Nanobody mutations against a Parcubacteria thioesterase

The binder covered a surface made mostly of β-strands and the loops at their edges, where hydrophobic side chains lay among charged ones. The target was a thioesterase from the Parcubacteria group, possibly a single domain of it, and the binder was a nanobody (VHH). All structures and binding outcomes here are a model's in silico predictions, not measurements.

Target sequence: MTKPRAFQDYFPRMTCFGCGPNNRSGLKIKSFWTEDGLNVICSWKPKITHSSGMPNVLQGGIIATLIDCHSIWTAIAYDYRDENRSFGTEPMPGYVTGTFNEIRLMRPTPLDAKIVLCARVINKLRKKAIIHCELFADGVLCAKGEITAIRLEESRYIR

Starting nanobody: QVQLVESGGGLVQTGGSLRLSCAASGRTSGVIFMGWFRQAPGKEREFVSSILLEDGTPFYANSVKGRFTISRDNAKNTVYLQMNSLKAEDTAVYYCAAYKFLSSLKDEGDQYNYWGQGTQVTVSS

Backbone model:
């Protein structure tokens, strides 16, 4: 029985606050293809330190960080698949965040919930990838975003 | 393009149990959550329970935790809601709902985008 490896775990030395496996203070999100290959999914559990200062409400900047990082890894994963390359092989697709086209906080996100993000690339033009990402708390949609990622000629990630 | 059909509603006394079923058909690939919402007369529709289809993780509204159990049968694209220890305040129309990630950015305003016709659950003293 094999358990799929998270996208981020192929690059264990990365230190991004949102997604780096090697950041002791980071959120350490883990992203995966769904079994049917149609979506990219992440499950994540908040800690008390992620509070907004309101009772049982996850901080909005943490939500933006989750959407940002999960979206970028979604673009990376699409490119590995589109280029028919094994995940983790060099050169790594060098996506950086270009624009938060929209991040909408639709209702308060409970801090004591399990967070699920689901994302897919909806369009690509030249070096841009447009990603839609939705965030659920205990199955309730709480936020969504559209992110433009820019693919650089070389990845700048320390990995 | 996803059709949802509920069954199992009815009349039951306080403290009793009911089991709701929801069968999904049509283009069910890409469905992420399936679950249940309810609406009592004069109230807004509220979340009851859902299941993340990727790994079977269940979720519950606080008002039903410990009394309701959601489960699924992947072979039949069916989810179930076992409702135990029913109270008068559980009286409502129960709707099966599904969330499928759409290919374009559309703001639908509602949380889940496919809905069944609803089944009445009435809890009497």
């Amino acid at each position: 029985m094999t358990k799929p490896r998270a996208f981020q775990d192929y690059f264990p030395r990365m230190t991004c606050f949102g997604c780096g496996p090697n950041n002791r203070s980071g959120l350490k999100i883990k992203s995966f293809w769904t079994e049917d290959g149609l979506n990219v999914i992440c499950s994540w559990k908040p800690k008390i330190t992620h509070s907004s200062g309101m009772p049982n409400v996850l901080q909005g900047g943490i939500i933006a960080t989750l959407i940002d990082c999960h979206s970028i890894w979604t673009a990376i994963a699409y490119d590995y698949r589109d280029e028919n390359r094994s995940f983790g092989t060099e050169p790594m697709p060098g996506y950086v965040t270009g624009t938060f086209n929209e991040i909408r906080l639709m209702r308060p996100t409970p801090l004591d919930a399990k967070i699920v993000l689901c994302a897919r690339v909806i369009n690509k033009l030249r070096k841009k990838a447009i990603i839609h990402c939705e965030l659920f708390a205990d199955g309730v949609l709480c936020a969504k975003g559209e992110i433009t990622a820019i693919r650089l000629e070389e990845s700048r990630y320390i990995r | 393009q996803v059709q949802l059909v509920e069954s199992g509603g009815g009349l039951v006394q306080t403290g009793g149990s009911l089991r709701l079923s929801c069968a999904a058909s049509g283009r069910t690939s890409g469905v992420i959550f399936m679950g249940w919402f309810r609406q009592a007369p004069g109230k807004e529709r509220e979340f009851v329970s859902s299941i993340l289809l990727e790994d079977g993780t269940p979720f519950y509204a606080n008002s039903v935790k410990g009394r309701f159990t959601i489960s699924r049968d992947n072979a039949k694209n069916t989810v179930y809601l076992q409702m135990n220890s029913l109270k008068a305040e559980d009286t409502a129309v129960y709707y099966c709902a599904a969330y499928k990630f759409l290919s374009s950015l559309k703001d639908e305003g509602d949380q889940y985008n496919y809905w069944g016709q609803g089944t009445q659950v009435t809890v009497s003293s």

Residues are numbered sequentially along each chain, not by an antibody scheme. Each trial was built on and compared with the reference, the best design so far.

Trial 1 was F59Y/Y112F. In CDR2, F59 lay against target K114 and D138, while Y112 in CDR3 hydrogen-bonded to the backbone of target G139. The pair was predicted to weaken binding greatly. Y59 shifted toward target D138 and G139, and F112, lacking a hydroxyl, kept no steady contact. Binder Q111 took over the G139 bond, so the shift at 59 may also have mattered.

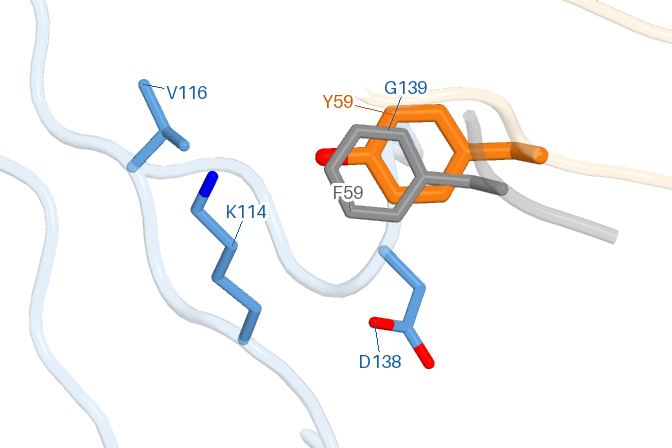
F59Y near target K114, V116, D138 and G139, with the old side chain gray, the new one orange and target residues blue. Only one of the repeated predictions is pictured each time, with dashes for its possible hydrogen bonds; the text follows the consensus of the predictions, so the two can differ.

Trial 2, F33Q/Y99T, replaced two aromatics. F33 in CDR1 covered target V116, F136 and G139, and Y99 in CDR3 touched target F136 and hydrogen-bonded to E134. This design underperformed badly in silico. It could not be placed reliably on the target, perhaps because smaller polar side chains left the hydrophobic patch poorly covered.

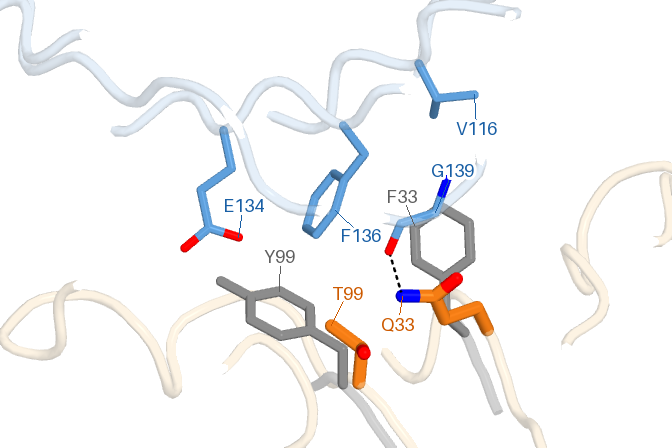
F33Q/Y99T with target V116, E134, F136 and G139.

Trial 3 combined L52M/D107S. L52 in CDR2 rested on target I41 and V116, and D107 in CDR3 grazed target K144. Both were predicted to be tolerated together, with no gain, so the reference stayed. M52 retained the V116 contact, as another hydrophobic residue might, and S107 gave up a marginal one.

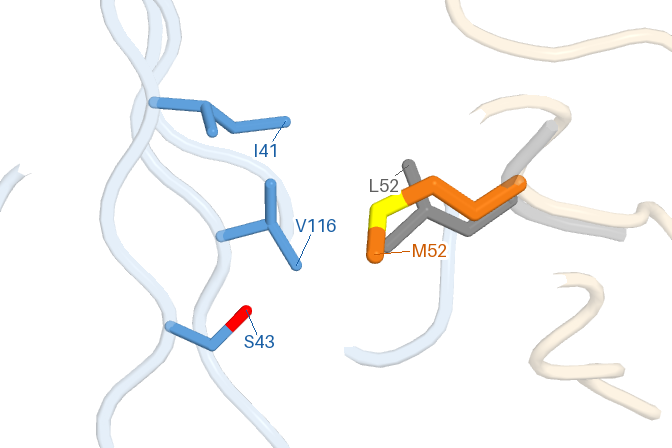
L52M beside target I41, S43 and V116.

Trial 4, G109N, altered a CDR3 glycine with no steady target contact. It was predicted to strengthen binding and became the reference. N109 only brushed target M106 and K144, and binder T57 lost its hydrogen bond to target K114. These contacts hardly explain the gain, though replacing glycine may have steadied the loop.

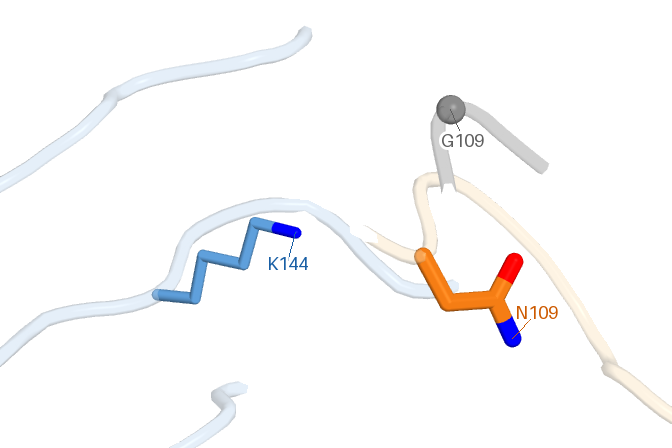
G109N near target K144, with the old binder laid onto the new pose.

Trial 5 tested Y112Q, at the tyrosine that touched target G139 and hydrogen-bonded to its backbone. Predicted binding was essentially unchanged, and the mutation was not kept. Q112 just reached G139. New packing by binder I32 on target F136, and by binder L102 on target R120 and H132, may have compensated.

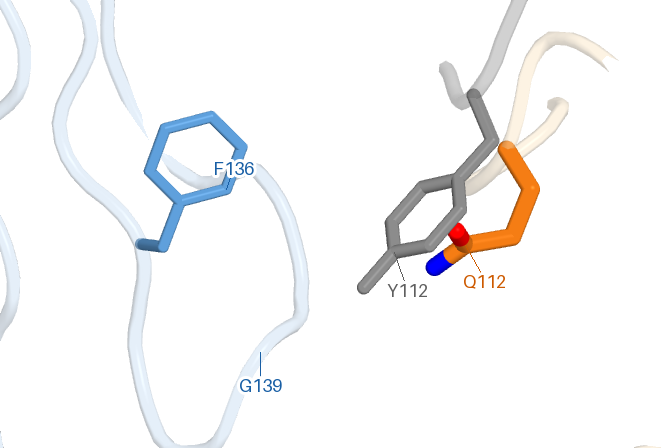
Y112Q with target F136 and G139.

Trial 6 made F101L/L105V in CDR3. F101 sat on target C118, A119, R120 and E134, whereas L105 scarcely met target H132. The pair outperformed the reference in silico and replaced it. L101 kept the old contacts and added H132. V105 settled against target E102, K144, G145 and E146, with a backbone hydrogen bond to K144. The smaller side chains probably let the loop lie closer to the strands, although neither was tested alone.

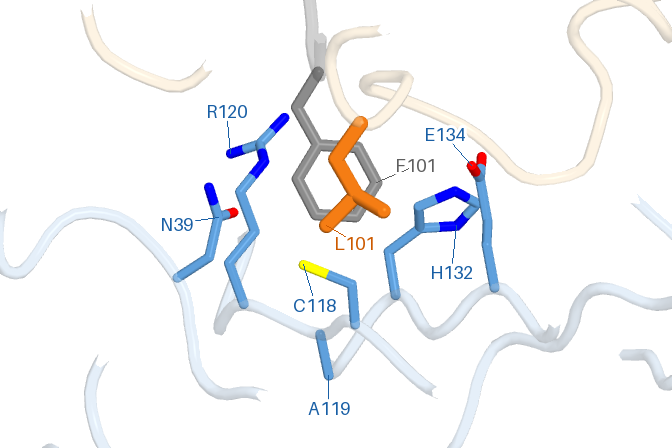
F101L among target N39, C118, A119, R120, H132 and E134.

Trial 7, Y112S, returned to the tyrosine bonded to the backbone of target G139. The mutation was predicted to be damaging and was dropped. S112 had no lasting contact. Unlike glutamine, serine was probably too short to reach G139, and no new packing made up for it.

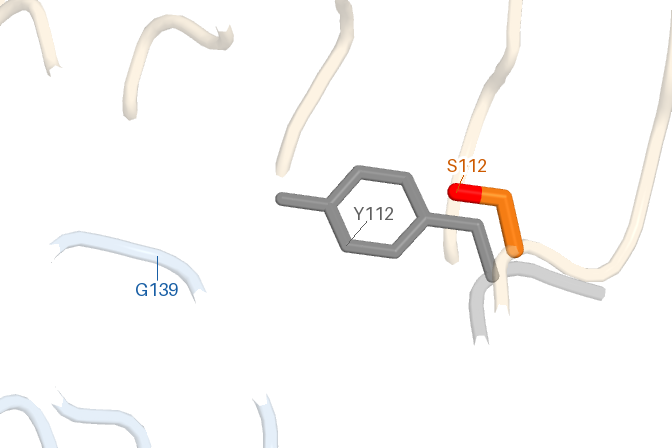
Y112S beside target G139.

Trial 8 was G30E/D55S. The backbone of G30 in CDR1 hydrogen-bonded to target D36, and D55 in CDR2 formed a salt bridge with target K114. The design was predicted to bind far more weakly. Both interactions vanished, E30 only skimmed target L38, and binder E54 came close to the like-charged target E35. Adding negative charge by an acidic loop and removing the salt bridge were both plausible causes.

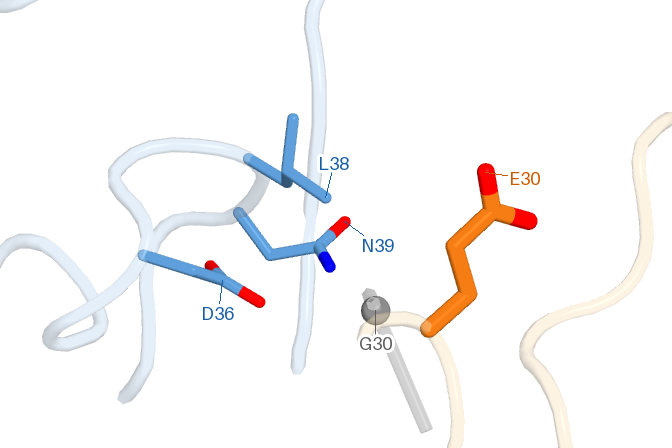
G30E near target D36, L38 and N39.

Trial 9 introduced S103E in CDR3, where serine lightly touched target R120 and I122. It performed about as well as the reference in silico and was left out. E103 formed no steady contact, despite the nearby arginine. Binder L102 lost backbone bonds to target R120 and E134, perhaps offset by new contacts from binder Q111 to target R107 and L141.

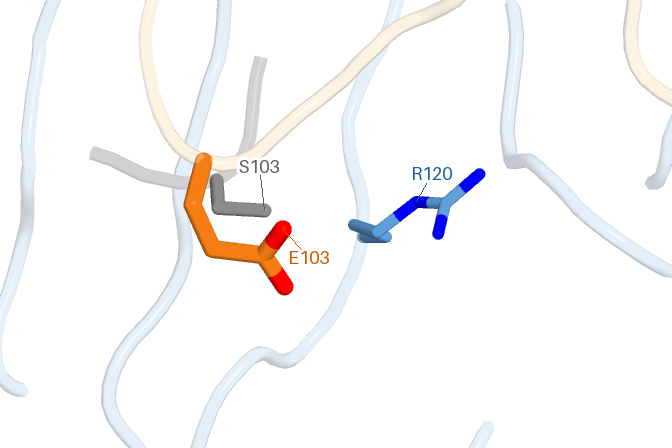
S103E beside target R120.

Trial 10 was L102M. This CDR3 leucine lay against target E134, and its backbone hydrogen-bonded to target R120 and E134. The swap was predicted to be tolerated but brought no advantage. M102 merely brushed target H132, while binder N109 gained a backbone bond to target K144, suggesting that the loop could trade one hold for another.

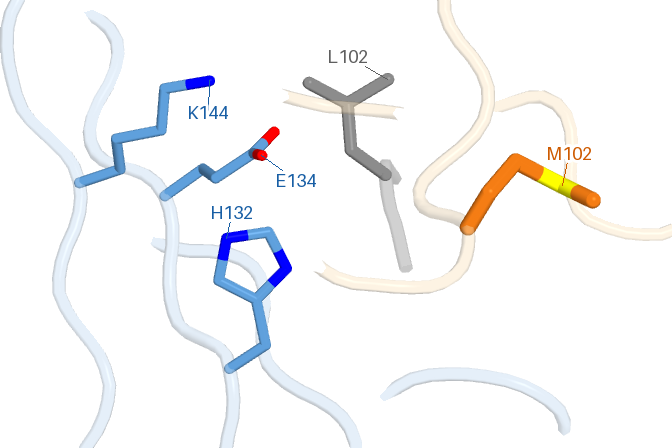
L102M with target H132, E134 and K144.

Trial 11 paired L52R/L101M. L52 touched target V116, and L101 covered target C118, A119, R120, H132 and E134. Predicted binding hardly moved, and the reference stood. R52 leaned on target I41 instead, while M101 kept most of the leucine's contacts, exchanging H132 for C133. Methionine seemed long and nonpolar enough to fill the same space.

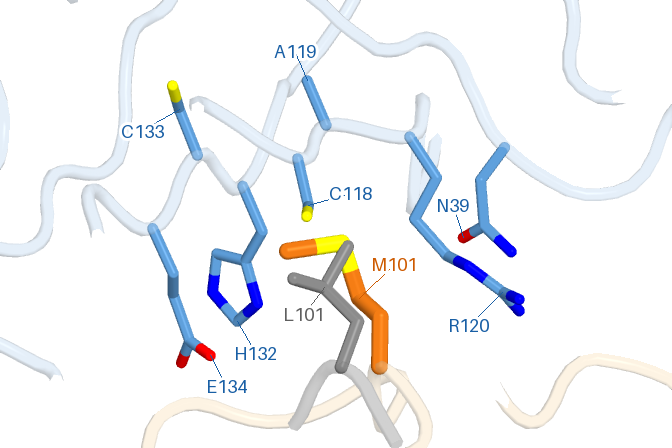
L101M among target N39, C118, A119, R120, H132, C133 and E134.

Trial 12, S50I/L101V, changed a CDR2 serine that grazed target G139 and the leucine spanning target C118 to E134. The combination was predicted to be severely damaging. I50 pressed on G139, but V101 reached only target R120, and binder Y99 and L102 lost hydrogen bonds to E134. Valine was probably too short, though added bulk at 50 could have contributed.

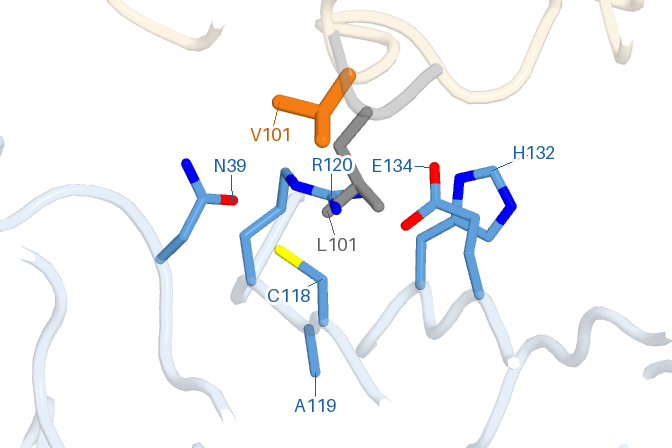
L101V with target N39, C118, A119, R120, H132 and E134.

Trial 13 was D110W/Q111D in CDR3. D110 formed a salt bridge with target R107, and Q111 had no steady partner. The pair was predicted to be advantageous and was carried forward. W110 spread over target R104, M106, L141, C142, A143 and K144, and D111 took over the R107 salt bridge. The loop thus appeared to gain broad packing without giving up its charge pairing, though the two effects were not separated.

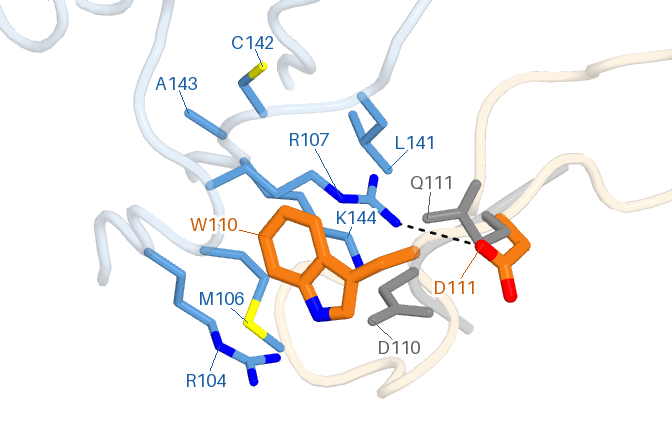
D110W/Q111D against target R104, M106, R107, L141, C142, A143 and K144.

Trial 14 tested F59I/L101R. F59 lay on target K114 and D138, and L101 covered the patch around target C118, with a backbone bond to R120. In silico, the design underperformed by a wide margin. I59 kept only D138. R101 touched just target N39 and R120, bringing positive charges together. Repulsion and lost packing probably hurt, but the share owed to each mutation was unclear.

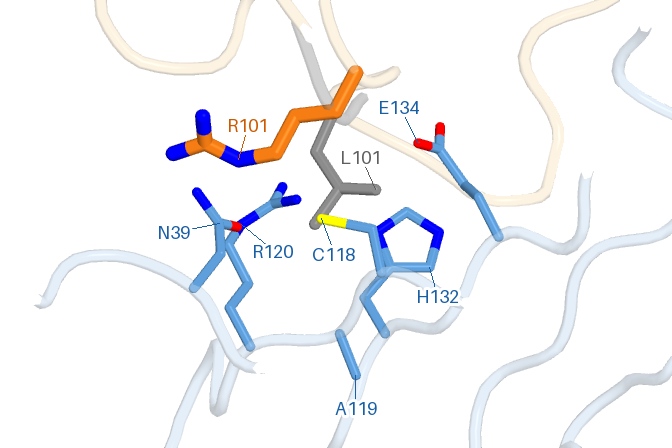
L101R near target N39, C118, A119, R120, H132 and E134.

Trial 15, E54N, changed a CDR2 glutamate that touched target T34 and hydrogen-bonded to the backbone of E35. It was predicted to leave binding much the same and was not adopted. N54 preserved both interactions and also touched target I41, suggesting that hydrogen bonding here needed no charge.

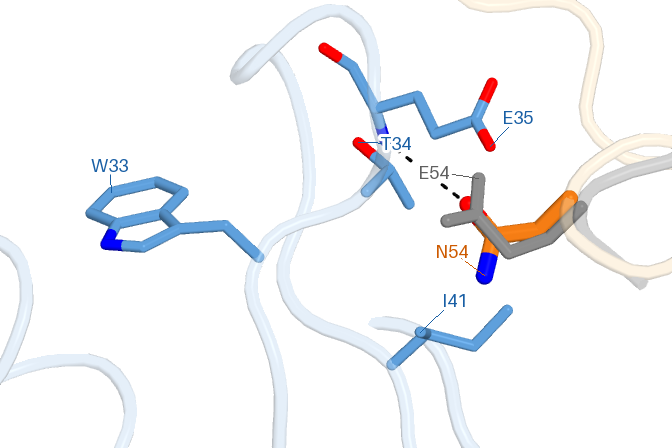
E54N beside target W33, T34, E35 and I41.

Trial 16 was Y99R. The tyrosine hydrogen-bonded to target E134 and lay against E134, F136 and L141. The mutation was predicted to weaken binding and was discarded. R99 formed a salt bridge with E134 and still touched F136, but lost L141, and binder L101 lost its backbone bond to target R120. The charge pair apparently could not replace the ring's packing.

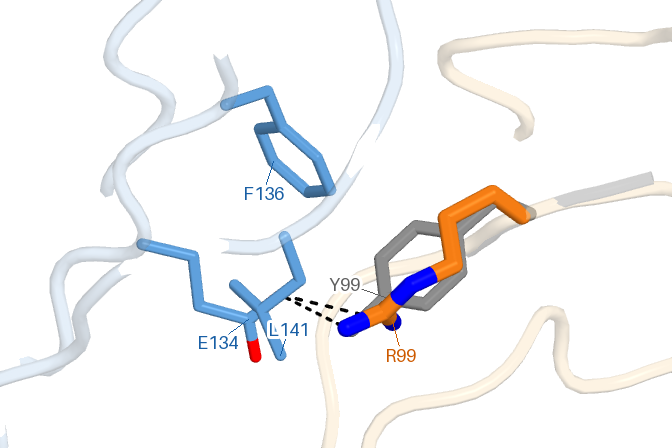
Y99R with target E134, F136 and L141.

The best design came from trial 13 and carried F101L/L105V/G109N/D110W/Q111D, all in CDR3. It was predicted to bind far more tightly than the starting nanobody, with a confidently modelled interface.

Final nanobody: QVQLVESGGGLVQTGGSLRLSCAASGRTSGVIFMGWFRQAPGKEREFVSSILLEDGTPFYANSVKGRFTISRDNAKNTVYLQMNSLKAEDTAVYYCAAYKLLSSVKDENWDYNYWGQGTQVTVSS

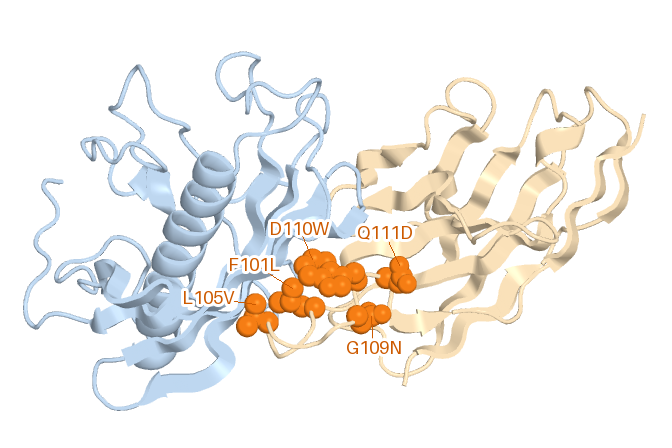
The final complex, with the target pale blue, the binder pale orange and side chains that differ from the start as orange spheres.

For this target, the predictions favored aromatics at binder positions 33 and 99 over the patch around target F136, and a medium-length hydrophobic residue at 101, leucine or methionine, over target C118 and R120. They also favored valine at binder 105 against the target's K144 strand, asparagine at 109, and tryptophan at 110 over target M106 and L141, with aspartate at 111 facing target R107. Binder position 112 seemed to need a polar group able to reach target G139, while 52, 54, 102 and 103 accepted the substitutions tried.

The predictions argued against arginine at binder position 99 and serine at 112. With less certainty, since these came in pairs, they also disfavored valine or arginine at 101, small polar residues at 33 and 99, replacing F59 or D55 near target K114, and glutamate at 30 beside the target's acidic loop.